# Fitting a nanobody to a helix-hairpin-helix protein

Near the C-terminus of the target lies a patch of helix and loop where small and hydrophobic side chains sit among lysines and glutamates. This is the surface our 125-residue nanobody covers. It belongs to a helix-hairpin-helix DNA-binding motif class 1 domain-containing protein from a BD1-7 clade bacterium.

Target: MINNAFHFGRNFALFVSLMAAMLTWAGKPVNVNEADAKVLADSLDGIGLKKAEAVVKYREEHGNFKAIKDLVNVKGIGEKTLAKNAEFIQL

Starting nanobody: EVQLVESGGGLVEAGGSLRLSCVASGLTLFILVMAWFRQVPGQEREFVSHIRTRRGDTYYADSVKGRFTISRDNAKNAMYLQMNELKPDDTAVYYCAAVENNKNDYTPPSSWDFWGQGTQVTVSS

The predicted pose of the binder on its target:
Amino acid sequence: MINNAFHFGRNFALFVSLMAAMLTWAGKPVNVNEADAKVLADSLDGIGLKKAEAVVKYREEHGNFKAIKDLVNVKGIGEKTLAKNAEFIQL
Amino acid sequence: EVQLVESGGGLVEAGGSLRLSCVASGLTLFILVMAWFRQVPGQEREFVSHIRTRRGDTYYADSVKGRFTISRDNAKNAMYLQMNELKPDDTAVYYCAAVENNKNDYTPPSSWDFWGQGTQVTVSS
């Protein structure tokens, strides 16, 4: 059965609803203070491996990000790219 | 900076309707969620409803569910609260709020970064 999770409880329904919404775009939730460059690049739209490596390097040099908008300080990440990904970014 | 300005409050009889508006200005690109709160003098601000600015997902406090509808006009940077079937218990100052980070719980007032000055809603019996 392709949707067994729907039959076990409301908690799975909330999870599947979030996953279904993700199927309509490329982003996935990701913690930018914890994920490595490969996970960042796989999770965020318009942020490839080079930009993701820049994110990791920035947090290693300056400490953890405290606000999503502070990612504009990373070379190669502009406001438009950041804004479209912001709802997927955890700290 | 983000600034929020509420409008549309007033005096209405029980059973009536009002529509509140909140216009956001300034650096609004990073606002992820907007909300309505309300406050009765001597009490803490009470969560009413929130809306995600991009996906439009909504959430309501149980006390207003089915009577209030939150909505947003992205072109105007505006959020609305349509309040139907108003009760005297809905009397309060209503505040607009906005937040730029994702939160696990949006109901505490401490979860929100920006606040408006409030608009009074008075429901007479």

Every structure here, and every verdict on binding, is computed rather than measured. Each variant is built on and compared with the incumbent, the best design so far. Substitutions are always in the nanobody, whose numbering is sequential.

## p.Arg54Ile and p.Arg55Leu

Is this variant a stronger or weaker binder than the starting design? Far weaker, by prediction. In CDR2, Arg54 hydrogen-bonds to the backbone of target Ala83, and Arg55 forms a salt bridge with target Glu87. Hydrocarbon side chains can do neither.

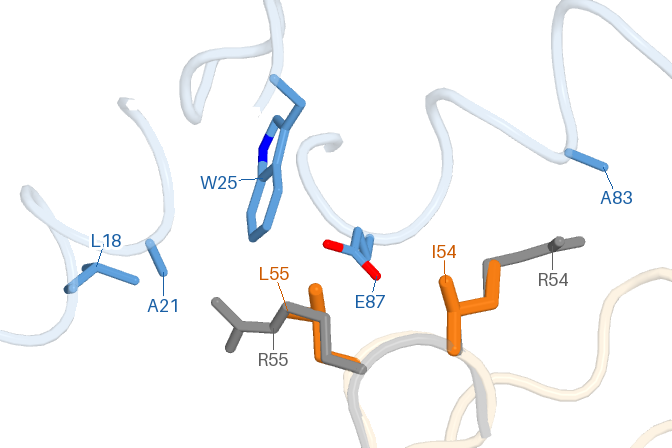
Here p.Arg54Ile and p.Arg55Leu are overlaid on the earlier pose, with old side chains gray, new ones orange and target residues, including Ala83 and Glu87, blue. Here and below, any dashes link polar atoms that lie close in one sampled model; the text counts only contacts that most of the models share.

## p.Leu29Ser and p.Arg55Leu

What does this pair do to binding? It brings a predicted reduction. Leu29 in CDR1 rests against target Glu79 and Ala83. Serine offers less packing surface, and leucine at 55 forfeits the salt bridge, so either could be responsible.

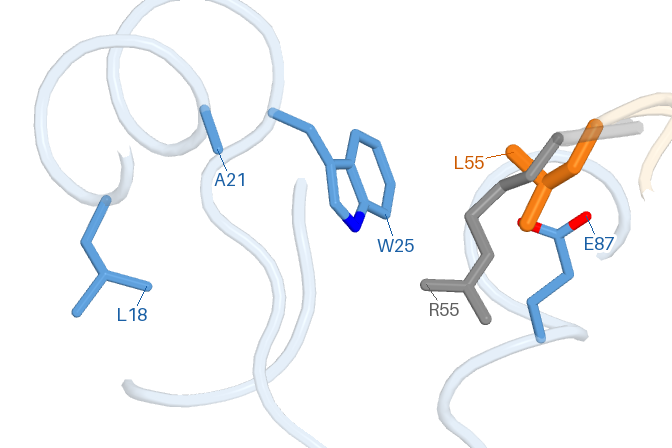
The p.Arg55Leu site is shown with target Trp25 and Glu87.

## p.Leu29Phe

Does binding go down after p.Leu29Phe? Yes, it is predicted to fall. Phenylalanine keeps the position hydrophobic, but its rigid ring may fit less well against target Glu79 and Ala83.

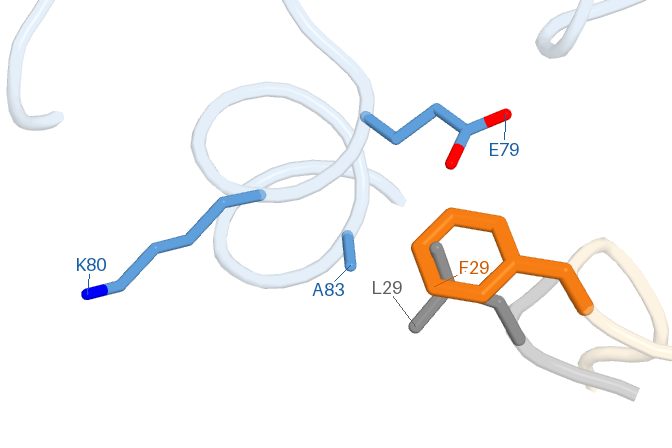
The p.Leu29Phe site appears beside target Glu79, Lys80 and Ala83.

## p.Arg55His and p.Asn101Leu

Does binding survive these substitutions intact? No, modelled binding weakens sharply. Histidine, shorter and mostly neutral, is probably a poor partner for target Glu87. In CDR3, leucine cannot reproduce Asn101's hydrogen bond to the backbone of target Ile68.

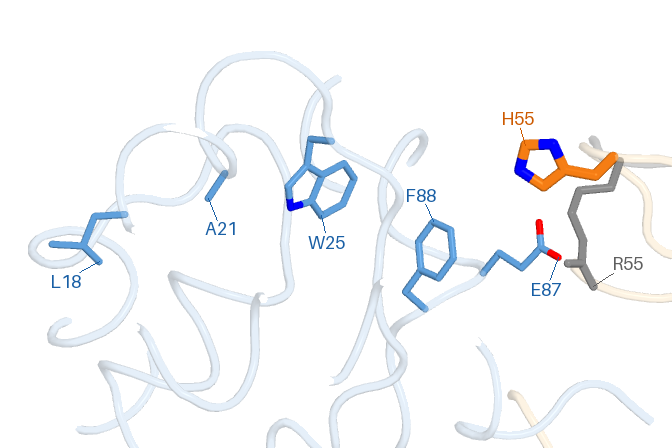
The p.Arg55His site is drawn with target Trp25, Glu87 and Phe88.

## p.Arg55His and p.Asn102Arg

Is this combination stronger or weaker than the incumbent? Much weaker, as computed. Asn102 hydrogen-bonds to the target backbone at Ala86, Glu87 and Ile89. Arginine may be too long for that arrangement, while histidine again puts the salt bridge at risk.

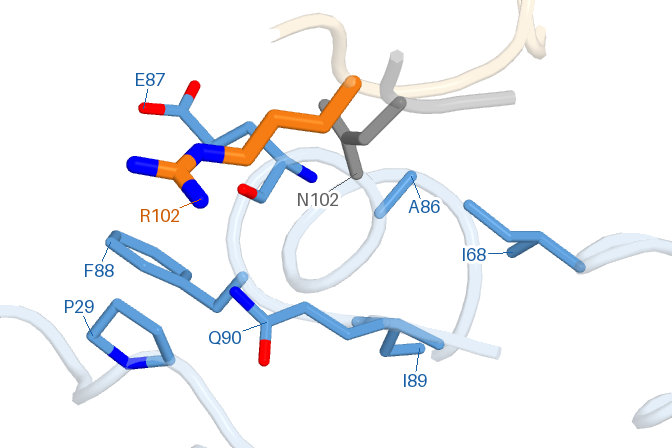
The p.Asn102Arg site appears with target Ala86 through Gln90.

## p.Phe30Trp and p.Asn101Leu

What is the outcome of these substitutions? A large drop in predicted binding. Phe30 nestles among target Lys69, Glu79, Leu82 and Ala83, where tryptophan may be too bulky. Losing Asn101's amide could also contribute.

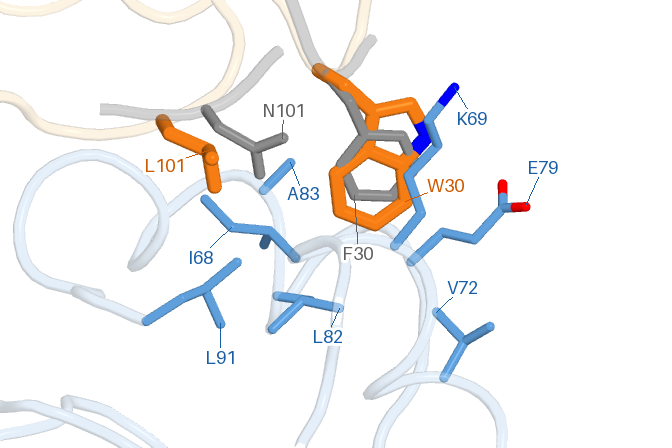
Both p.Phe30Trp and p.Asn101Leu are shown with target Ile68, Lys69 and Leu82.

## p.Glu100Asp and p.Asn102Tyr

Does binding fall with this pair? Yes, the predicted fall is steep. Aspartate keeps Glu100's charge but shortens its reach toward its salt-bridge partner, target Lys69, while tyrosine replaces the amide that bonds to the target backbone. The variant has no reliable pose to help separate these effects.

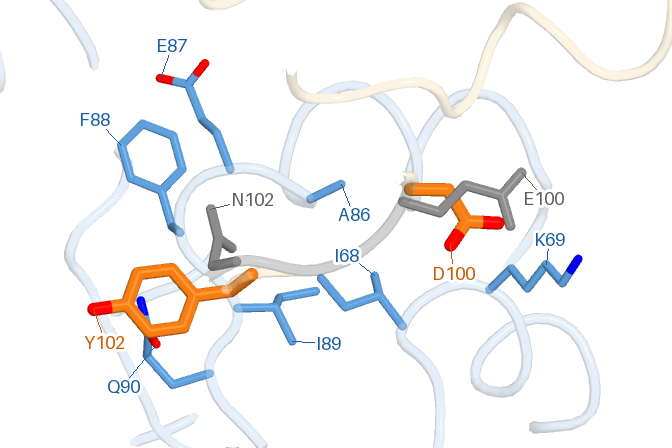
Here p.Glu100Asp and p.Asn102Tyr are overlaid on the earlier pose, with target Lys69, Glu87 and Ile89.

## p.Leu32Phe and p.Asn102Arg

Does binding withstand these changes? No, it is expected to weaken greatly. Leu32 touches target Ala86, on the same stretch that Asn102 holds. Enlarging both side chains may crowd it.

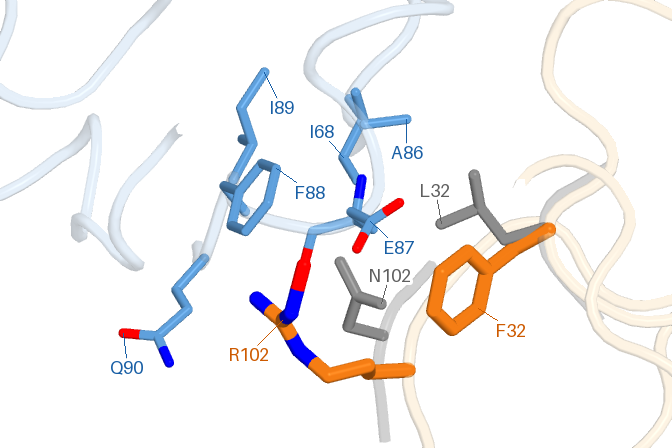
Both p.Leu32Phe and p.Asn102Arg appear beside target Ala86 through Gln90.

## p.Leu29Val and p.Asn101Ile

Does this make a stronger or weaker binder? A far weaker one, in the prediction. Valine may fall short of target Glu79 and Ala83, and isoleucine's side chain cannot hydrogen-bond to target Ile68.

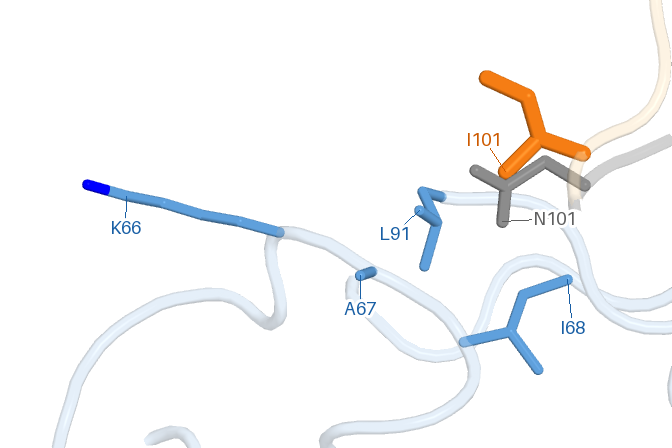
The p.Asn101Ile site is shown with target Ala67, Ile68 and Leu91.

## p.Leu29Glu and p.Arg54Gln

How does binding respond to this pair? With a computed decline. Glutamate at 29 puts a negative charge near target Glu79, and glutamine may not reach the backbone of target Ala83 as arginine does.

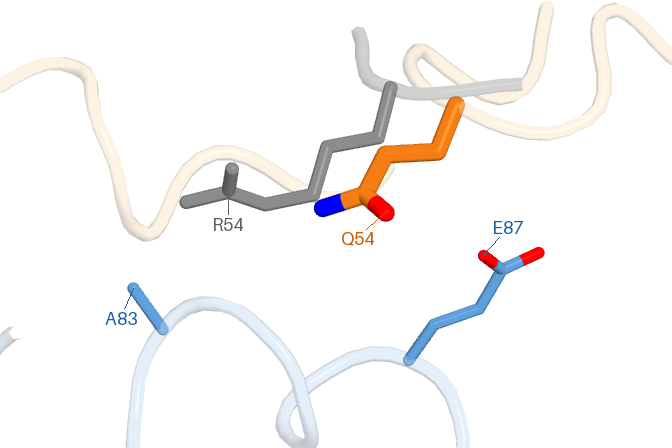
The p.Arg54Gln site is drawn with target Ala83 and Glu87.

## p.Leu32Val and p.Asn102Tyr

Does binding go down after these substitutions? No, it is predicted to rise, and this variant becomes the incumbent. Val32 keeps leucine's contact with target Ala86 and adds Glu87. Tyr102 lies against target Pro29, Glu87, Phe88 and Gln90, while its main chain hydrogen-bonds to that of target Ile89.

Elsewhere, binder Phe30 gains contact with target Ile68, although binder Asn101 loses its bond to that residue and binder Arg55 stops packing against target Glu87. The ring's broad contact plausibly outweighs these losses. Yet the same tyrosine fares badly alongside p.Glu100Asp, so context seems to matter, and neither substitution earns sole credit.

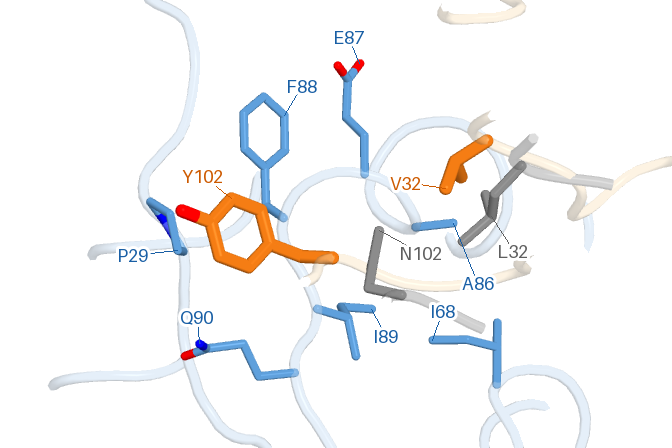
Both p.Leu32Val and p.Asn102Tyr are shown with target Pro29 and Ala86 through Gln90.

## p.Arg54Asn

Does binding survive p.Arg54Asn intact? No, predicted binding weakens severely. In the new incumbent, Arg54 leans against target Lys84. Asparagine is polar too, but probably too short to keep that contact.

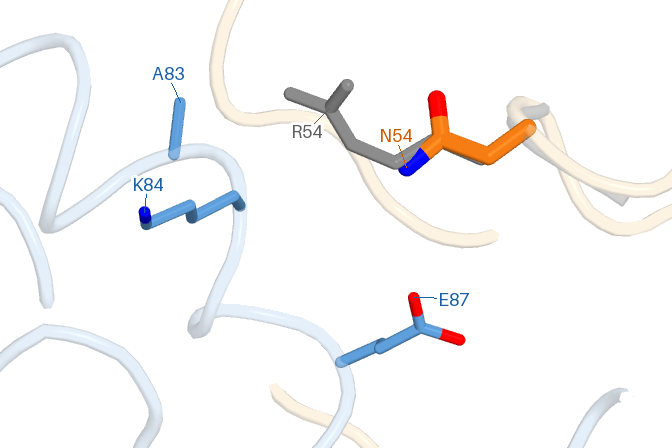
Here p.Arg54Asn is overlaid on the earlier pose, with target Ala83, Lys84 and Glu87.

## p.Arg54Pro

Is the p.Arg54Pro variant stronger or weaker than the incumbent? Far weaker, as modelled. Proline also lacks arginine's reach toward target Lys84, and its constrained backbone may distort CDR2.

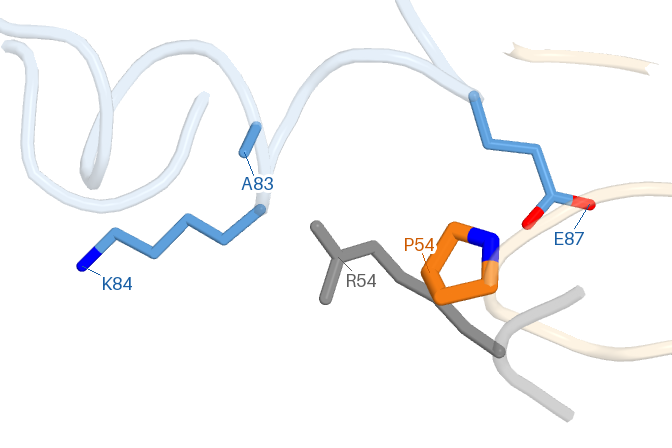
The p.Arg54Pro site appears with target Ala83, Lys84 and Glu87.

## p.Glu100Leu and p.Lys103Arg

What is the binding outcome of this pair? A predicted improvement, and both substitutions are carried forward. Glu100, originally paired with target Lys69, only grazes target Ile68 and Ala86 in the incumbent. Leucine settles against Ile68, a natural hydrophobic partner, whereas position 103 has no lasting target contact before or after.

Binder Asn101 and Tyr102 gain hydrogen bonds to the target backbone at Ile89 and Ala86, respectively, while binder Phe30 loses touch with target Lys69. The leucine's chemistry makes sense, but neither substitution is tested alone.

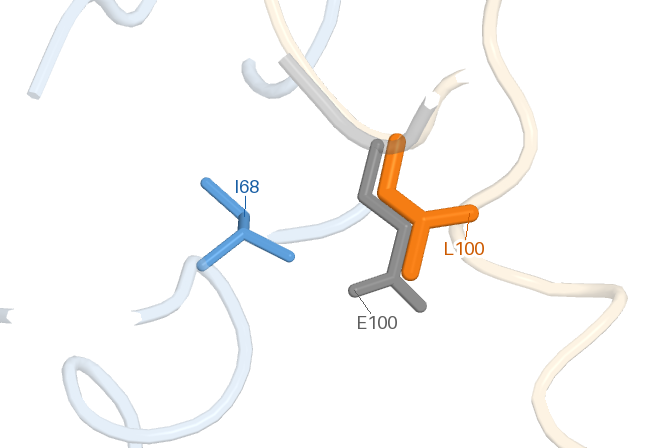
The p.Glu100Leu site is drawn beside target Ile68.

## p.Trp112Phe

Does binding drop after p.Trp112Phe? No, computed binding rises, making this the incumbent. Neither ring at this CDR3 position keeps contact with the target. Binder Phe30 regains target Lys69, which hints at an indirect effect, but the contacts do not explain how.

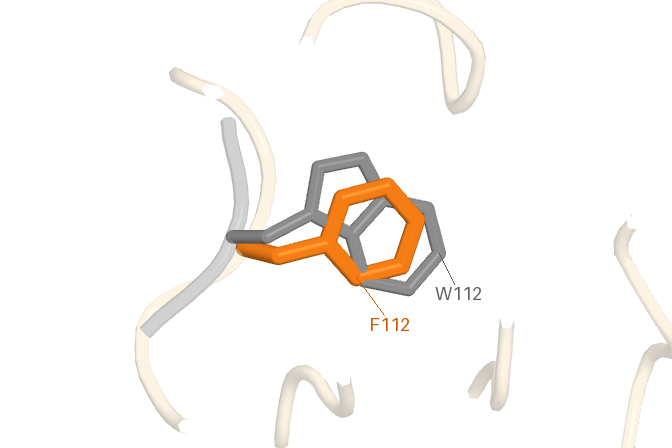
The p.Trp112Phe site has no target residue close enough to draw.

## p.Phe30Trp

Does binding hold up under p.Phe30Trp alone? No, it is predicted to weaken drastically. Phe30 now fits among target Ile68, Lys69, Glu79, Leu82 and Ala83. Both variants with tryptophan here fare badly, suggesting that this site has little room for a larger ring.

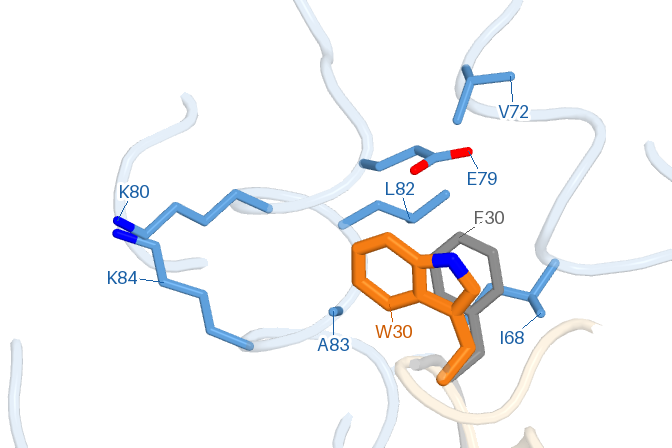
Here p.Phe30Trp is overlaid on the earlier pose, with target Ile68, Glu79, Leu82 and Ala83.

## The resulting design

The best design carries p.Leu32Val, p.Glu100Leu, p.Asn102Tyr, p.Lys103Arg and p.Trp112Phe. It is predicted to bind far better than the starting nanobody, with moderate confidence in the modelled interface.

Final nanobody: EVQLVESGGGLVEAGGSLRLSCVASGLTLFIVVMAWFRQVPGQEREFVSHIRTRRGDTYYADSVKGRFTISRDNAKNAMYLQMNELKPDDTAVYYCAAVLNYRNDYTPPSSFDFWGQGTQVTVSS

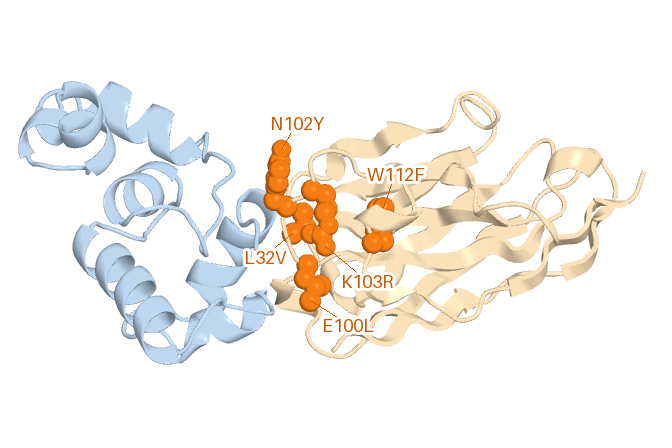
The whole complex shows the target in pale blue and the binder in pale orange, with substituted side chains as orange spheres.

## What this target wants

The predictions favor well-fitted hydrophobic side chains in CDR1: leucine at 29 against target Glu79 and Ala83, and phenylalanine at 30 reaching target Ile68 and Leu82. They also favor valine at 32 together with tyrosine at 102, covering the target from Ala86 to Gln90. Leucine at 100, introduced with arginine at 103, meets target Ile68, and phenylalanine is preferred to tryptophan at 112, away from the interface.

Polar contacts complete the modelled fit. Binder Asn101 and the main chain of Tyr102 bond to the target backbone, while binder Glu1 and Arg52, both untested, form salt bridges with target Lys69 and Glu87, respectively. Position 54 appears to need arginine's long side chain beside target Lys84.

The clearest things to avoid, by prediction, are phenylalanine at 29, tryptophan at 30 and shorter residues at 54. Every variant replacing binder Arg55 or Asn101 also loses ground, though always with a second substitution that may share the blame.